# Nanobody mutations against a Streptomyces sigma factor

The target was a sigma-70 family RNA polymerase sigma factor from Streptomyces.

Target sequence, possibly a single domain: MTADPIAPLSEAAKRVAERLVFGDTDGAIAAHLYLSVHGVRSQLQAARRHVGCPPGASRAVLVHSLLIARHVDPPVCRRPAPHLDENEQRLLLALTRHSRNATIGAAIGVSPRDVRAEIDSLLAKTCADNTAHLLGLAHVWELLEDTASASAPSAAGPA

Starting nanobody, numbered sequentially along the chain: QVQLQESGGGLVQPGGSLRLSCAASGSISSLSSVGWYRQAPGKQREPVAISIGDVITYYAEPVKGRFTISRDNAQNKVYLQMNSLKPEDTAVYYCWLRPYFEPDSSWGQGTQVTVSS

All structures and binding outcomes here were computed predictions, not measurements.

## Gly53→Asp/Tyr100→Glu

The predicted call on Gly53→Asp/Tyr100→Glu was far worse than the starting nanobody, which remained the reference (the best design so far). Binder Gly53 had only grazed target Ile68, whereas binder Tyr100 had packed against target Ile68 and His139, with a hydrogen bond to His139 and a backbone hydrogen bond to Arg70. The variant could not be placed reliably on the target. Losing the aromatic ring was a plausible cause, but the two mutations were not separated.

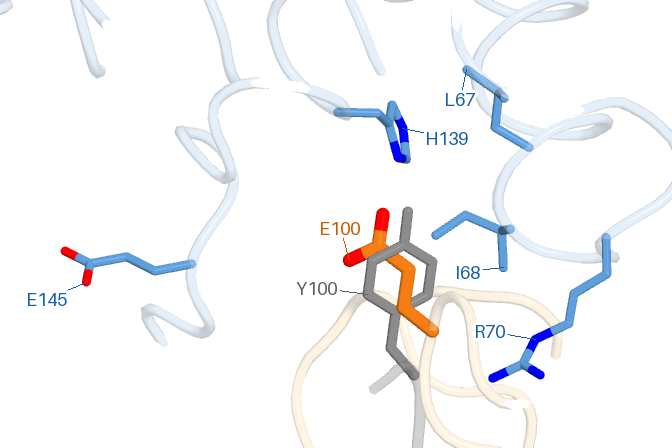
Tyr100→Glu, with the old side chain in gray, the new one in orange, and target residues including Ile68, Arg70 and His139 in blue. Throughout, dashed lines are the polar contacts of just the one model drawn; the discussion ignores those that don't recur across predictions.

## Val55→Ile/Pro99→Leu

With the reference as the baseline, Val55→Ile/Pro99→Leu raised predicted affinity, and both mutations were carried forward. In CDR2, Ile55 lay against target Ile68 and Arg97 as valine had, and in CDR3, Leu99 kept the backbone hydrogen bond to target Arg70. Binder Arg98 gained a hydrogen bond to the backbone of target Ile68. Removing the rigid proline may have let CDR3 settle, although neither mutation could be credited alone.

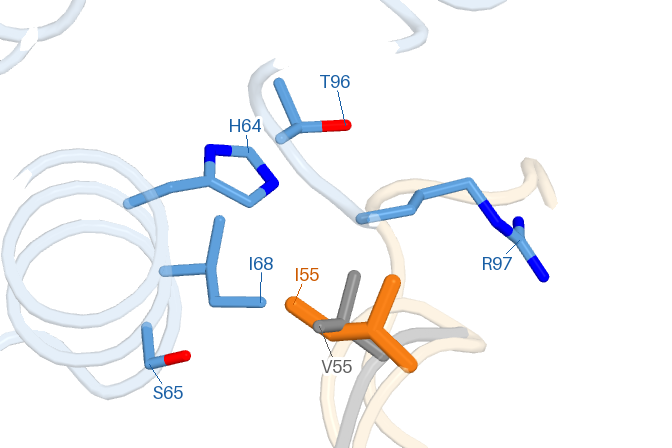
Val55→Ile beside target His64, Ser65, Ile68, Thr96 and Arg97.

## Tyr58→Arg

Tyr58→Arg reduced modelled target engagement relative to the reference and was dropped. The CDR2 tyrosine had rested on target Asp4 and Pro5, while arginine instead hydrogen-bonded to the backbone of target Arg49 and His50. The nanobody shifted, gaining contacts that included a salt bridge from its Arg98 to target Asp4, but its Leu31 lost target Glu145. The new bonds apparently did not make up for a ring lying against proline.

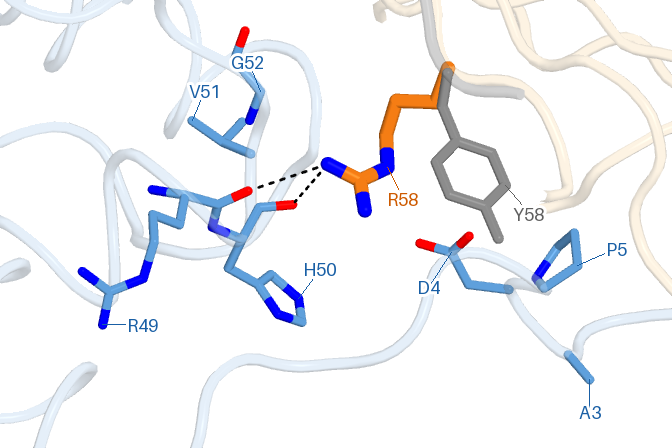
Tyr58→Arg with target Asp4, Pro5, Arg49 and His50.

## Leu31→Tyr

With Leu31→Tyr, predicted binding weakened, and the reference stood. In CDR1, leucine had touched target Leu144 and Glu145. Tyrosine kept Leu144, lost Glu145 and reached target His64 and Leu93. A bulky ring with a polar tip may have suited this site less well than a smaller aliphatic chain.

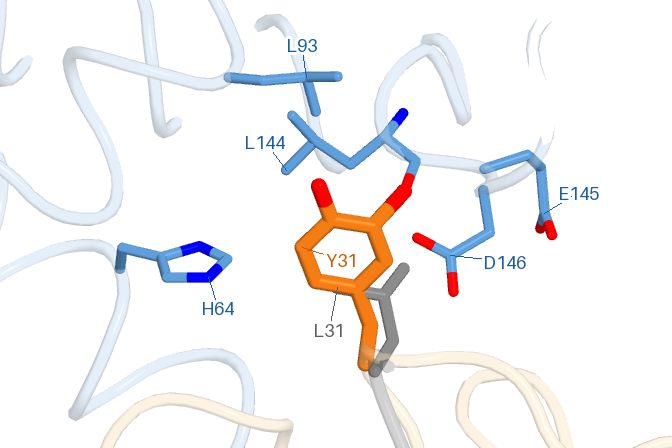
Leu31→Tyr among target His64, Leu93, Leu144 and Glu145.

## Ile50→Asn

Ile50→Asn was likely a large setback, according to the prediction, and was not kept. Ile50 in CDR2 had packed against target Ile6, and with asparagine no dependable binding arrangement emerged. The two side chains are similar in size, which suggested that the trouble came from putting a polar amide into a hydrophobic contact.

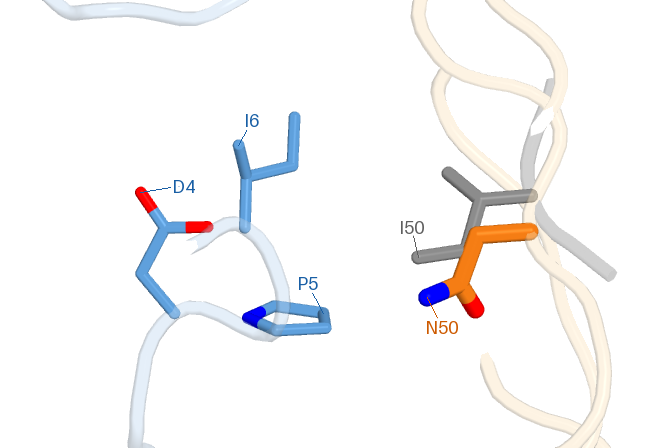
Ile50→Asn next to target Asp4, Pro5 and Ile6.

## Leu31→Phe/Ile56→Arg

For Leu31→Phe/Ile56→Arg, the computed call was far worse than the reference, and the pair was discarded. Binder Phe31 kept target Leu144 and Glu145 and added His64, Ile68 and Leu93. In CDR2, Arg56 still lay against target Val51 and Gly52 and now hydrogen-bonded to the backbone of His50 and Val51.

The nanobody moved, however, separating its Ile55, Trp96 and Phe101 from target Arg97, Ile6 and Glu145, respectively, with Trp96 meeting target Pro5 instead. Either larger side chain could have bought local contacts at the expense of the overall fit.

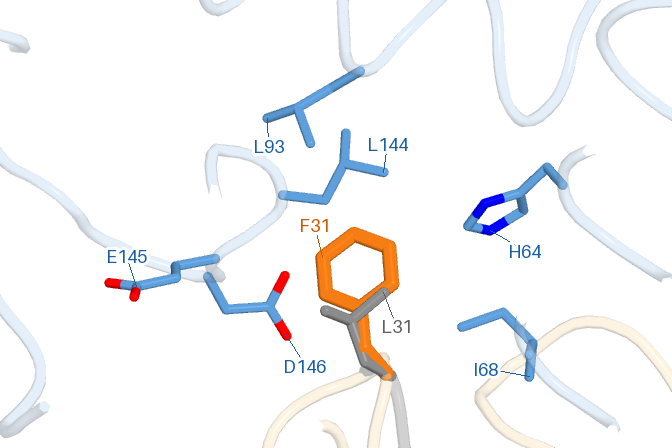
Leu31→Phe with target His64, Ile68, Leu93, Leu144 and Glu145.

## Leu31→Met

Leu31→Met kept predicted affinity at about the reference level and was not adopted. Like leucine, methionine touched target Leu144, but it exchanged Glu145 for His64 and Ile68, while binder Ile56 lost target Gly52. The site seemed to accept a flexible hydrophobic chain more readily than it had accepted tyrosine.

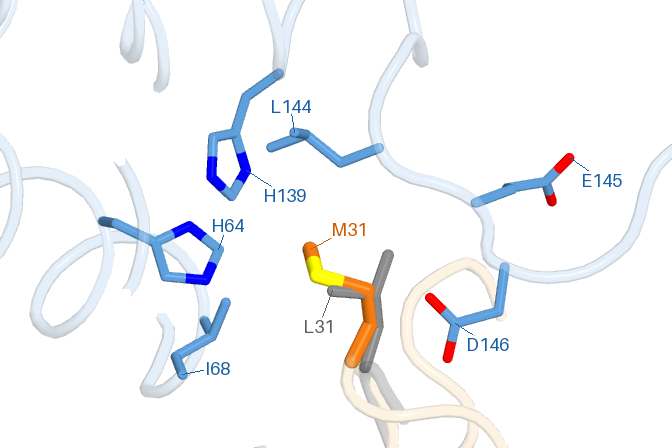
Leu31→Met near target His64, Ile68, Leu144 and Glu145.

## Ser29→Leu/Ile56→Tyr

The modelled effect of Ser29→Leu/Ile56→Tyr was reduced target engagement, so the reference was unchanged. Ser29 in CDR1 had lacked a stable partner, and leucine reached target Asp146. Binder Tyr56 kept target Val51 but lost Gly52, the nanobody shifted, and its Leu31 came away from target Glu145. Both variants with a larger residue 56 had now moved, hinting at limited room there, though each carried a second mutation.

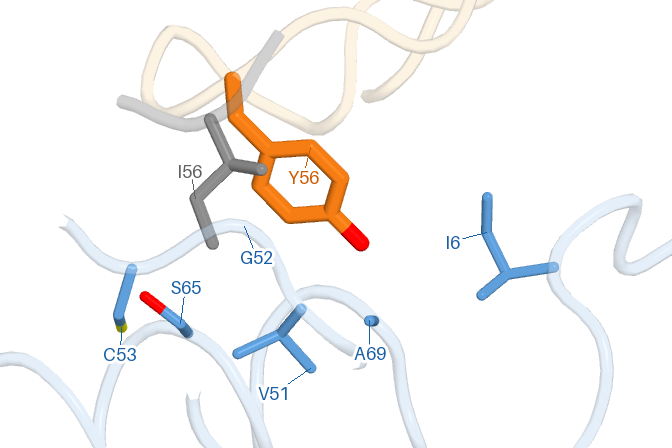
Ile56→Tyr with target Val51, Gly52, Cys53 and Ser65.

## Ser33→Ala

With Ser33→Ala, predicted binding improved, and this variant became the reference. The CDR1 serine had only brushed target Ile68, and alanine made no consistent contact. Elsewhere, binder Ile56 left target Gly52 and gained Pro5 and Ile68, while binder Pro103 lost a backbone hydrogen bond to target Arg70. The benefit was probably indirect, perhaps through better seating of CDR2 once the hydroxyl was gone.

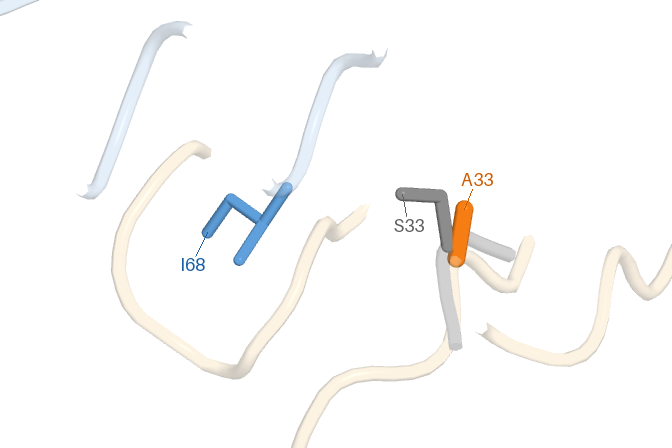
Ser33→Ala beside target Ile68.

## Leu31→Asn/Pro103→Glu

Leu31→Asn/Pro103→Glu was predicted to be a setback and was left behind. Binder Asn31 replaced leucine's packing against target Leu144 and Glu145 with a contact to Ile68 and a hydrogen bond to the Leu144 backbone. In CDR3, residue 103 skimmed target Arg70 before and after, and Tyr100 gained target Ile68. Lost hydrophobic packing at position 31 was a reasonable explanation, but the added charge could also have contributed.

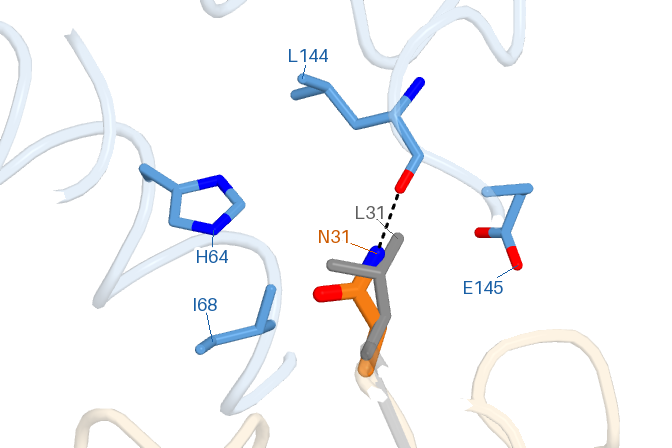
Leu31→Asn among target His64, Ile68, Leu144 and Glu145.

## Arg98→Ala

The predicted call on Arg98→Ala was far worse, and arginine stayed. In the reference, this CDR3 residue hydrogen-bonded to the backbone of target Ala69 and lay along target Arg70, despite their like charges. Alanine had no lasting contact, and a gained contact between binder Tyr100 and target Ile68 did not compensate. Arginine's reach and hydrogen bond appeared to outweigh any repulsion.

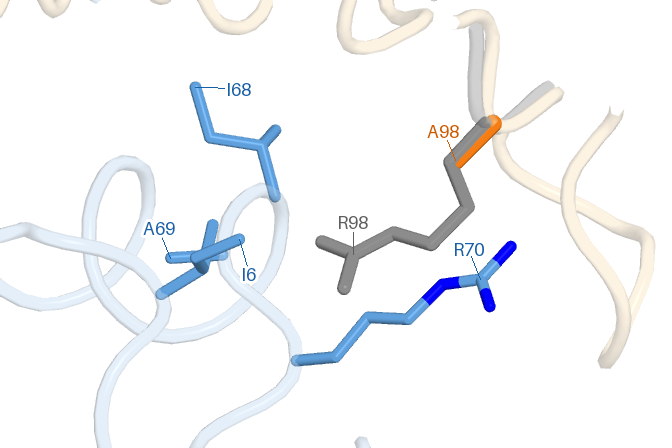
Arg98→Ala with target Ile6, Ile68, Ala69 and Arg70.

## Ile50→Phe/Leu99→Tyr

Against the reference, Ile50→Phe/Leu99→Tyr lowered expected affinity and was dropped. Binder Phe50 retained the packing against target Pro5 and Ile6, and binder Tyr99 retained the backbone hydrogen bond to target Arg70. Binder Tyr100 gained packing with target Ile68 and Arg70, while binder Ile52 lost target Ala69. The rings may have crowded their neighbours, but the contacts did not clearly explain the result.

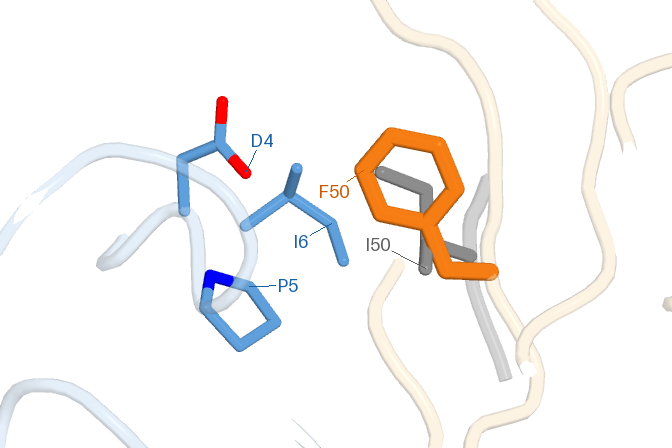
Ile50→Phe beside target Asp4, Pro5 and Ile6.

## Glu102→Gly

After Glu102→Gly, modelled target engagement was comparable to the reference, which was retained. The CDR3 glutamate had made a backbone hydrogen bond to target Arg70, whereas glycine made only a glancing contact. Neither that bond nor the acidic side chain seemed essential.

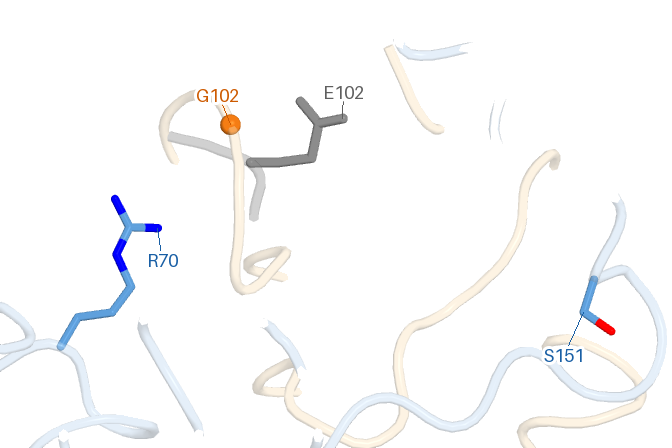
Glu102→Gly with target Arg70 and Ser151.

## Phe101→Arg

With Phe101→Arg, computed binding improved, and the mutation joined the reference. The CDR3 phenylalanine had leaned on target Glu142. Arginine packed against both target Glu142 and Glu145 and formed salt bridges with them. Its long chain probably preserved the packing while supplying a positive charge that suited this acidic loop.

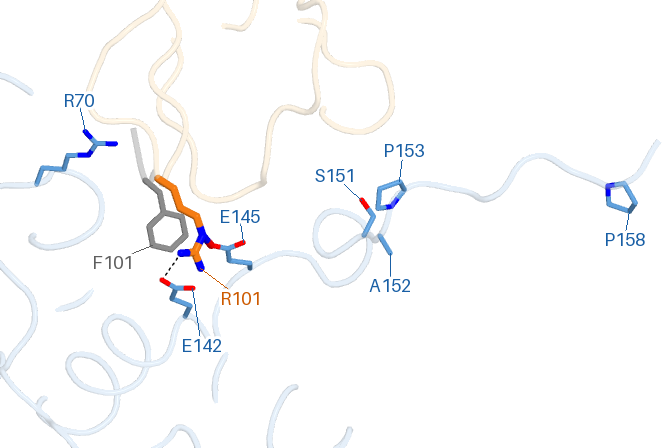
Phe101→Arg near target Arg70, Glu142 and Glu145.

## Arg98→Met/Tyr100→Lys

Arg98→Met/Tyr100→Lys was likely a major setback for predicted binding and was not kept. Binder Met98 packed against target Ala69 and Arg70 but lacked arginine's hydrogen bond, which in this reference went to the backbone of target Ile68. Binder Lys100 kept the backbone bond to target Arg70 and bonded to the His139 backbone, but lost tyrosine's packing against His139 and Glu145.

The nanobody shifted, its Ile56 trading target Pro5, Ser65 and Ile68 for Gly52 and Cys53, and its Tyr37 bonding to target Asp4. Either mutation could have unseated CDR3.

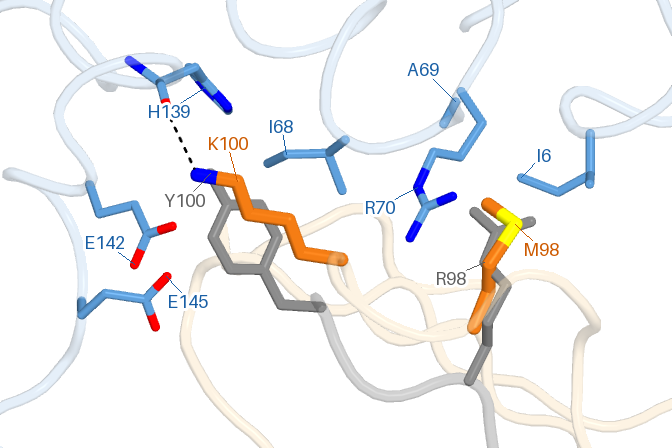
Arg98→Met/Tyr100→Lys with target Ile68, Ala69, Arg70, His139 and Glu145.

## Ile50→Asn in the updated reference

The computed call on Ile50→Asn was again far worse, and isoleucine stayed. Binder Ile50 had been in contact with target Pro5 and Ile6, and the variant once more had no reliable placement. Ser33→Ala and Phe101→Arg had apparently not removed the need for this hydrophobic contact.

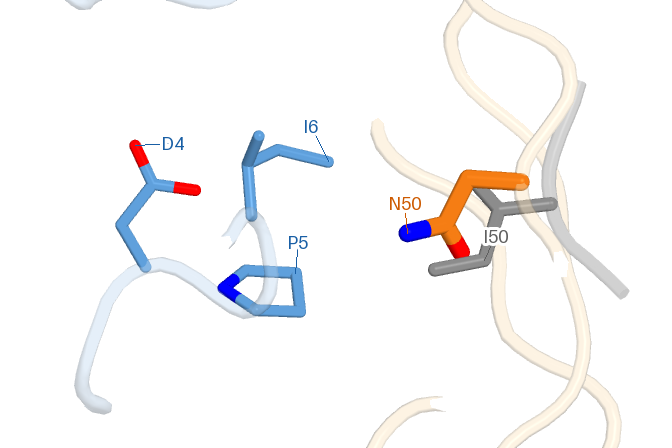
Ile50→Asn alongside target Asp4, Pro5 and Ile6.

## Arg98→Gly

With the reference as the baseline, Arg98→Gly sharply lowered predicted affinity and was rejected. Glycine lost the hydrogen bond to the backbone of target Ile68 and scarcely reached Arg70. Binder Tyr100 also lost its backbone bond to target Arg70, although binder Ile55 gained target Ile68. As with alanine, the missing side chain was the probable cause, and glycine may also have loosened the loop.

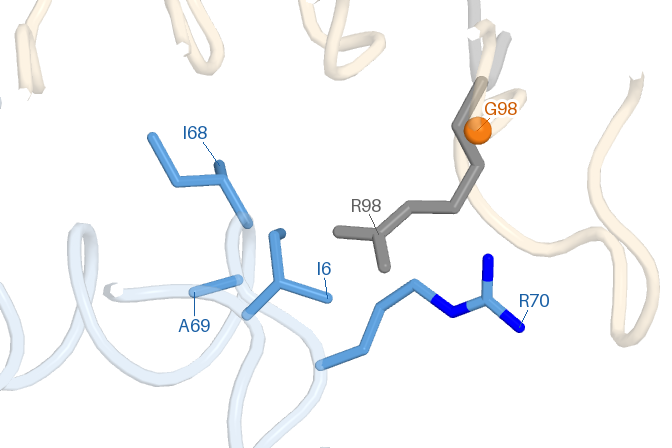
Arg98→Gly beside target Ile6, Ile68, Ala69 and Arg70.

## Ser33→Ala/Val55→Ile/Pro99→Leu/Phe101→Arg

The best design overall carried these four mutations. It was predicted to bind far better than the starting nanobody, and its interface was modelled with confidence.

Final sequence: QVQLQESGGGLVQPGGSLRLSCAASGSISSLSAVGWYRQAPGKQREPVAISIGDIITYYAEPVKGRFTISRDNAQNKVYLQMNSLKPEDTAVYYCWLRLYREPDSSWGQGTQVTVSS

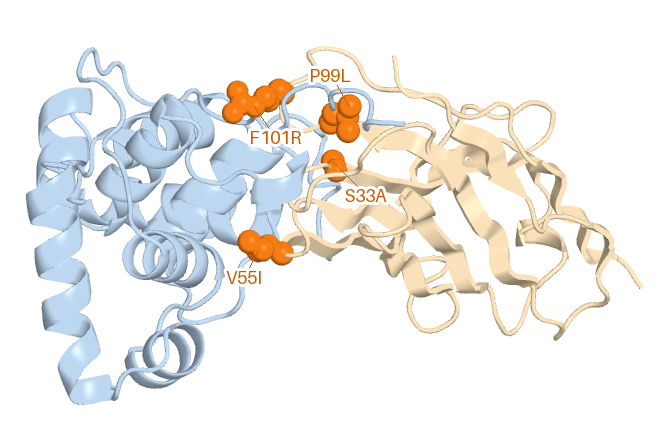
The final complex, with the target in pale blue, the nanobody in pale orange and the side chains that differ from the start as orange spheres.

## What the predictions favored

The predictions favored a hydrophobic CDR2 face against target Pro5, Ile6 and the helix bearing Ile68. Binder Ile50, Ile52 and Ile56 formed that face, supported by Tyr58 and Trp96, with Ile55 against target Arg97. Isoleucine at 50 and tyrosine at 58 had direct support from single mutations, whereas positions 52 and 96 were never varied.

In CDR3, they favored arginine at 98 to reach the target backbone near Ile68, and a positive side chain at 101 to pair with target Glu142 and Glu145. Binder residues 99, 100 and 102 made backbone hydrogen bonds to target Arg70, though the last seemed dispensable. Binder Tyr100 against target His139 also looked important, but it was only replaced alongside other mutations. In CDR1, leucine or methionine suited position 31 beside target Leu144, and alanine was preferred to serine at 33.

The clearest binder changes to avoid were a polar residue such as asparagine at 50 and a truncated side chain at 98, followed by arginine at 58 and tyrosine at 31. Paired mutations also cautioned against extra bulk at 50 and 56. New contacts were no guarantee of better predicted binding, and every variant that settled into a shifted position on the target fared worse.